The target is an NAD(P)-binding domain-containing protein from Euphyllophyta.

Target sequence: MGYANEVVGNDIYLVLFFGQLVVAALIDRGLNVRVILRDTNKASAVFGEANMDKMQVFVGDTRKVGELEPTTWEGVTHVICCTGTTAFPSKRWDGDNTPENTDWHGVRNLIDALPKTVKRFVLVSSIGVTKFDQLPWNIMNLFGVLKYKKMGENYLCKSGIPFTIIRAGRLTDGPYTSYDLNTLLKATAGTRRRVVLGQGDKLVGEASRIVVAEACIQALDIDCTCGQIYEINSVEGDGPGTDQNKWKALFTRVSTA

Starting nanobody, numbered sequentially along the chain: EVQLVESGGGLVQPGGSLTLSCAASGSIFNIYIMAWYRQAPGKKRELVAGINSGGDAKYMDSVKGRFTISRDNAKNSVYLQMNSLRAEDTAVYYCAAYIEDRDGYERLYWGQGTLVTVSS

All structures and all effects of mutation described here come from computational prediction rather than measurement.

The first mutant, D56W, replaces a CDR2 aspartate that rests against target F143. Its predicted effect on binding is unfavorable. No reliable pose emerges, but the bulky indole may not fit where the short aspartate does.

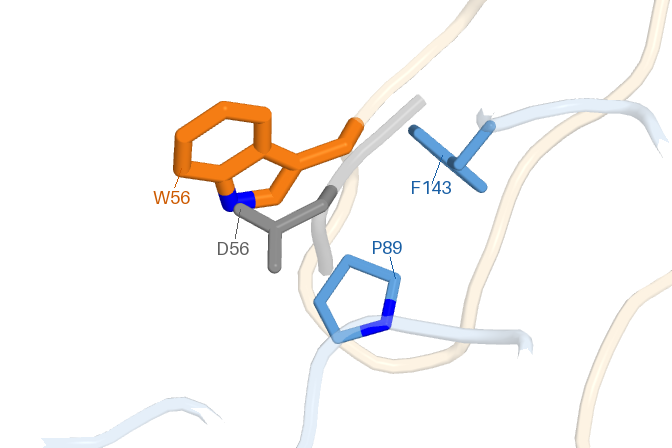
D56W beside target P89 and F143, with the old side chain in gray, the new one in orange and target residues in blue. Throughout, dashed lines are the polar contacts of just the one model drawn; a bond that most other predictions lack is treated as absent in the text.

I33D/G50A alters a CDR1 isoleucine that contacts target F88, I139, L142 and F143, and a CDR2 glycine that grazes target L142. The pair is predicted to harm binding. The binder cannot be placed with confidence; a charge in this hydrophobic patch is a plausible cause, although the mutations are not tested separately.

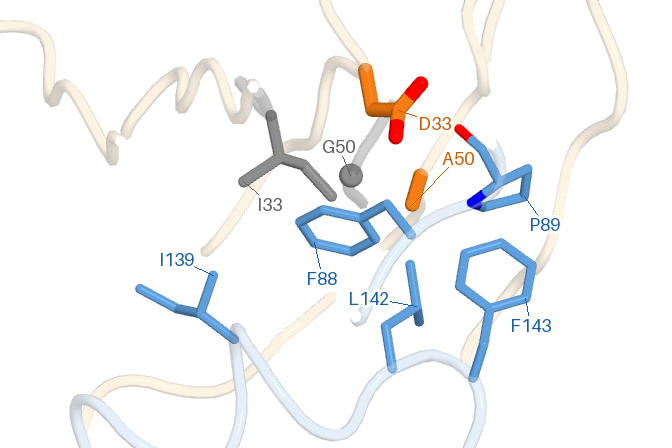
I33D/G50A with target F88, P89, I139, L142 and F143.

G50Y changes only the glycine lying just within reach of target L142. In the prediction, this is a regression from the starting design. The pose is uncertain, and there may be too little room here for an aromatic ring.

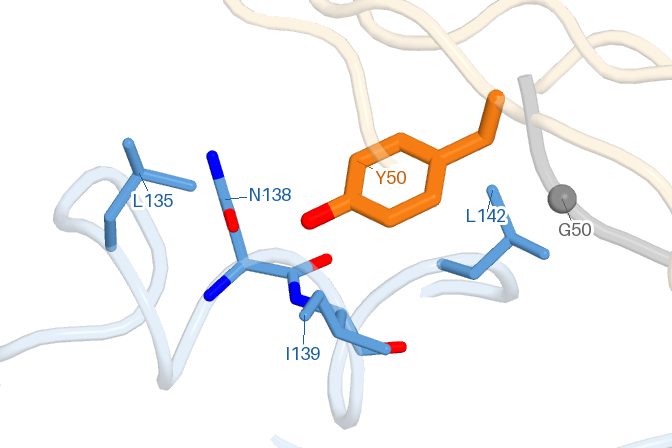
G50Y with target L135, N138, I139 and L142.

Consider Y98D, which removes a CDR3 ring lying against target F88, M140 and R170. Relative to the starting design, the predicted affinity is lowered. No dependable complex is obtained, which suggests that the ring's contacts matter in this version of CDR3.

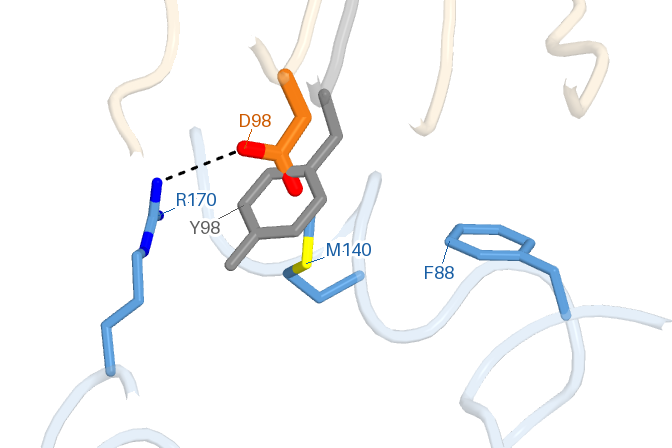
Y98D with target F88, M140 and R170.

I99L/D103A changes two CDR3 residues, neither in consistent contact with the target. Together the mutations make the nanobody a better predicted binder, and both are carried forward. Neither new residue makes a steady contact, but the pose shifts. Binder Y98 gains target I139, while binder Y32 loses target F88, binder I33 loses target L142, and binder Y37 loses its hydrogen bond to the backbone of target I139. These contacts do not readily explain the gain, which may reflect a change in loop shape.

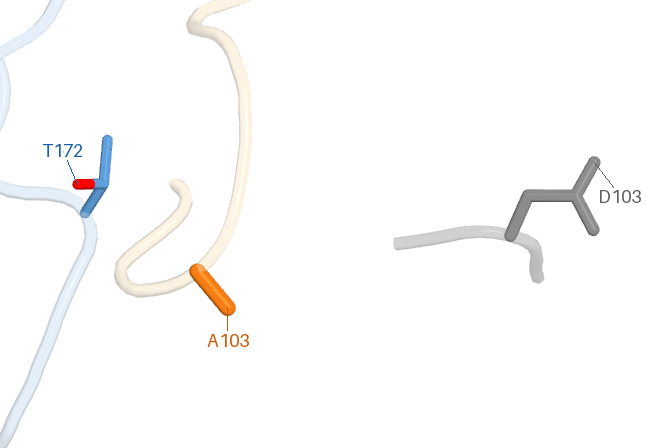
D103A near target T172, with the old binder superimposed on the new pose.

On this background, I33L/G50I changes the isoleucine touching target F88 and I139 and the glycine skirting target L142. The computed effect on binding is strongly unfavorable. With no credible pose to inspect, altered branching at binder position 33 and crowding at position 50 are both possible causes.

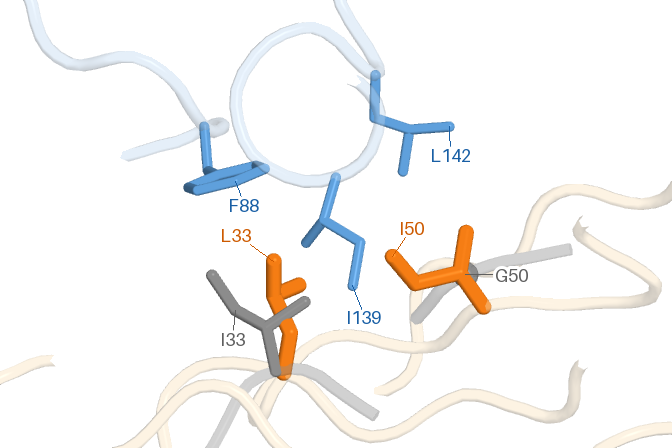
I33L/G50I with target F88, I139 and L142.

I33E/A57Y again replaces the isoleucine against target F88 and I139, along with a CDR2 alanine that brushes target F143. The combination is predicted to be very harmful to binding. The complex is poorly defined. Glutamate probably suits these nonpolar neighbors badly, though the tyrosine may also contribute.

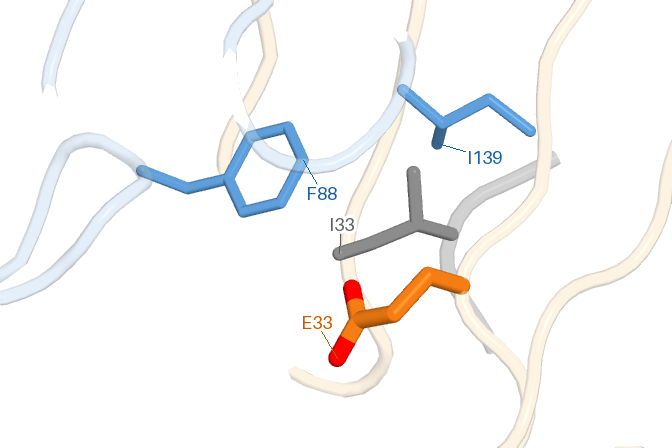
I33E with target F88 and I139.

R102E reverses the charge of a CDR3 residue that has no stable target contact. Modelled binding regresses from the best design so far. The glutamate only just reaches target R170, and although opposite charges might be expected to help, this marginal contact leaves the loss unexplained.

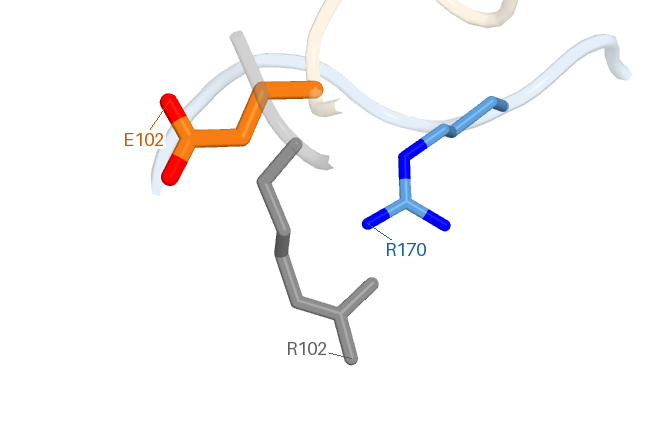
R102E near target R170, with the old binder superimposed on the new pose.

Consider N52M/Y98W, which replaces a CDR2 asparagine now against target F88 and the tyrosine against target I139. The expected affinity falls far below that of the best design so far. No trustworthy pose results. Either larger side chain could crowd the interface, and their effects cannot be separated.

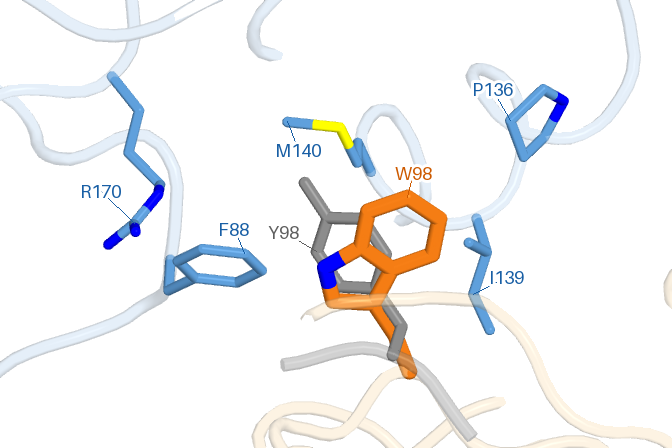
Y98W with target F88, P136, I139, M140 and R170.

I33W puts an indole in place of the isoleucine that meets target F88 and I139. It makes the nanobody a far poorer predicted binder. Its placement is uncertain, but hydrophobicity alone appears insufficient here, and the site probably requires a compact shape.

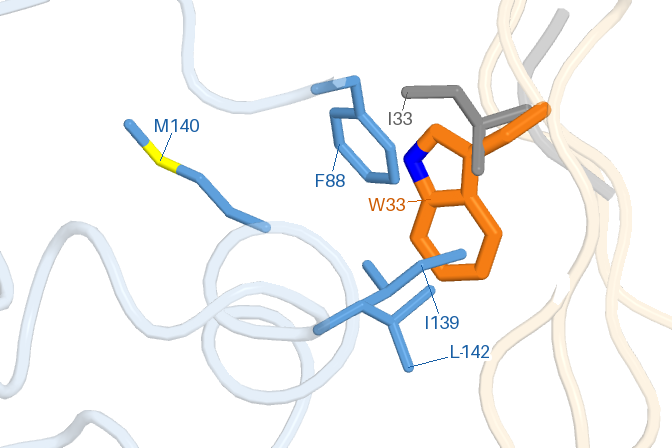
I33W with target F88, I139, M140 and L142, the mutant superimposed on the earlier design's pose.

Y105S/L108Y changes two CDR3 residues, a tyrosine without a steady partner and a leucine against target P136. The predicted effect on binding is about neutral, and the pair is not kept. The pose shifts, with binder Y108 touching target P136 and I139 while binder S105 finds no lasting contact. Position 108 seems to accommodate a ring, although the two effects could offset one another.

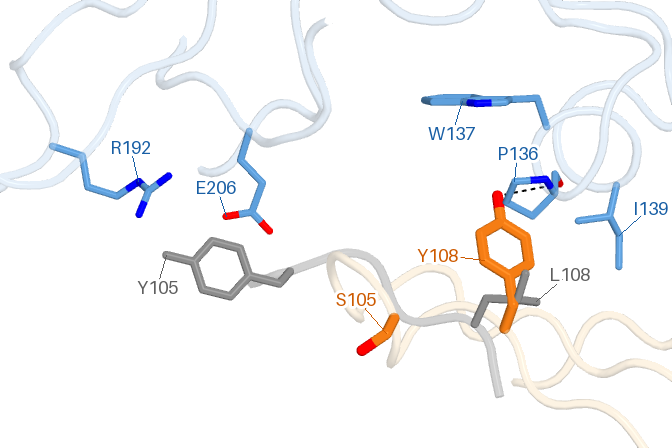
Y105S/L108Y with target P136, W137, I139, R192 and E206.

A35F enlarges a CDR1 alanine that sits against target I139. For modelled binding, the mutation is severely harmful. The prediction settles on no clear pose, plausibly because a phenyl ring cannot fit the space occupied by a methyl group.

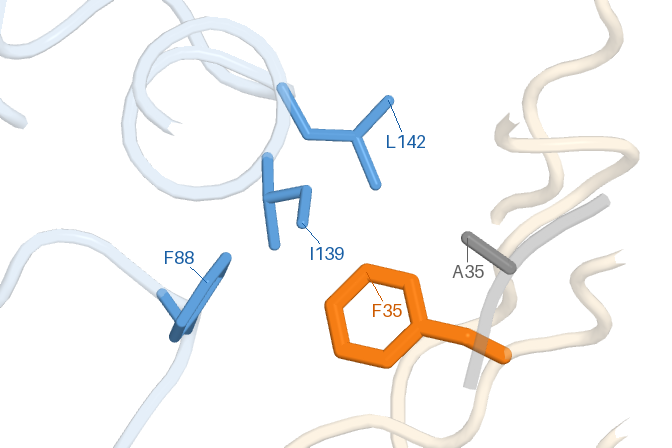
A35F with target F88, I139 and L142.

Y105F removes the hydroxyl from a CDR3 tyrosine that lacks a consistent target contact. Predicted binding improves on the best design so far, and the mutation is retained. The phenylalanine makes only glancing contact with target R170, too little to explain the gain, though a less polar ring may be easier to bury.

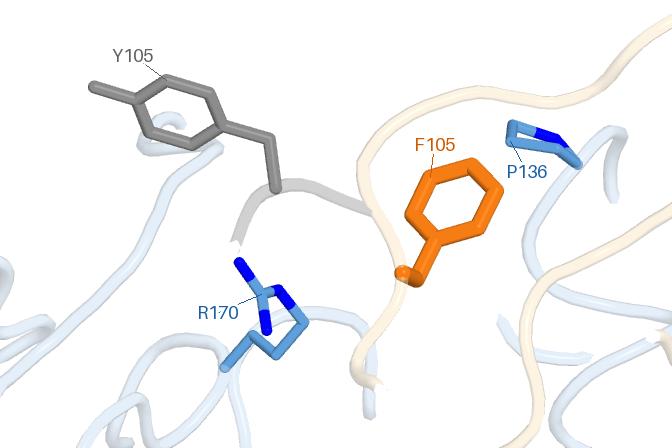
Y105F near target P136 and R170, with the old binder superimposed on the new pose.

Consider Y98D on the I99L/D103A/Y105F background, where the tyrosine contacts target I139 and M140. The predicted affinity is greatly raised, and the mutation is carried forward. The aspartate still touches target I139, binder A103 gains target F88, and binder R102 comes against target R170 despite their like charges. Removing the ring may let this altered CDR3 settle closer to the target. Because the same mutation is unfavorable in the starting design, its effect appears to depend on the surrounding loop.

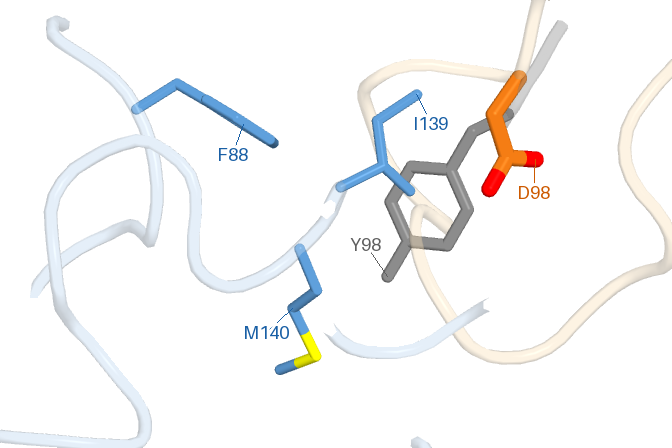
Y98D with target F88, I139 and M140.

I33L exchanges the isoleucine, now against target F88, I139 and L142, for its isomer. Relative to the best design so far, this gives a much poorer predicted binder. No convincing pose is found. Since size and hydrophobicity hardly change, isoleucine's branching close to the backbone is probably important to the fit.

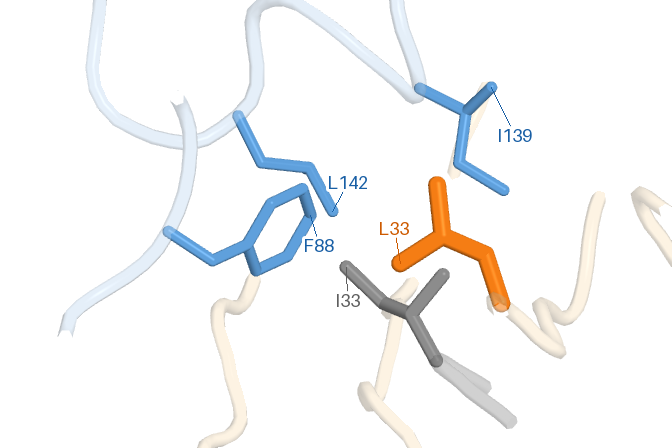
I33L with target F88, I139 and L142.

A57S adds a hydroxyl to the alanine at the fringe of target F143. The computed effect on binding is essentially neutral, and alanine is kept. Serine touches the same residue just as lightly, suggesting that this peripheral site tolerates a small change.

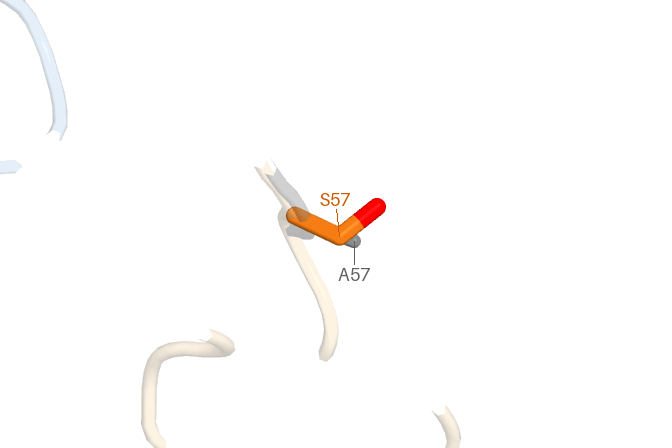
A57S, with no target residue near enough to be drawn.

The best design overall carries Y98D/I99L/D103A/Y105F. Its interface is confidently modelled, and it is predicted to bind far better than the starting nanobody.

Final sequence: EVQLVESGGGLVQPGGSLTLSCAASGSIFNIYIMAWYRQAPGKKRELVAGINSGGDAKYMDSVKGRFTISRDNAKNSVYLQMNSLRAEDTAVYYCAADLEDRAGFERLYWGQGTLVTVSS

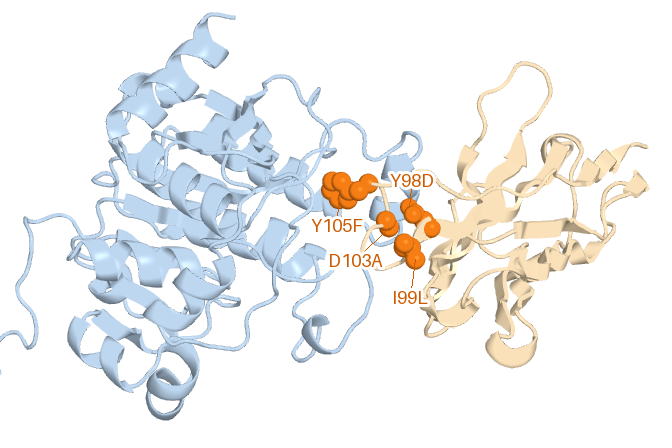
The final complex, with the target in pale blue, the binder in pale orange and side chains that differ from the start as orange spheres.

The predictions favor a binder that fits closely over the target's largely hydrophobic helical stretch from P136 to M140 and the nearby loop residues F88, L135, L142 and F143. Binder position 33 favors isoleucine against target F88, I139 and L142, as every mutant replacing it fares worse. In the binder's framework, Y37 hydrogen-bonds to target N138, L47 lies against that same asparagine, and the rings of Y37 and W110 meet target L135. Binder D56 and K58 both contact target F143, and binder L108 supplies a nonpolar partner for target P136 and I139.

In CDR3, the predictions favor the short D98 when L99, A103 and F105 accompany it. In that setting, binder E100 and A103 meet target F88, and the nonpolar ring of binder F105 lies against target W137, M140, G169 and R170. Arginine is preferred to glutamate at binder position 102, even beside target R170. The predictions argue against bulky residues at binder positions 35, 50 and 56, and against combinations that put an acid at position 33 or tryptophan at position 98.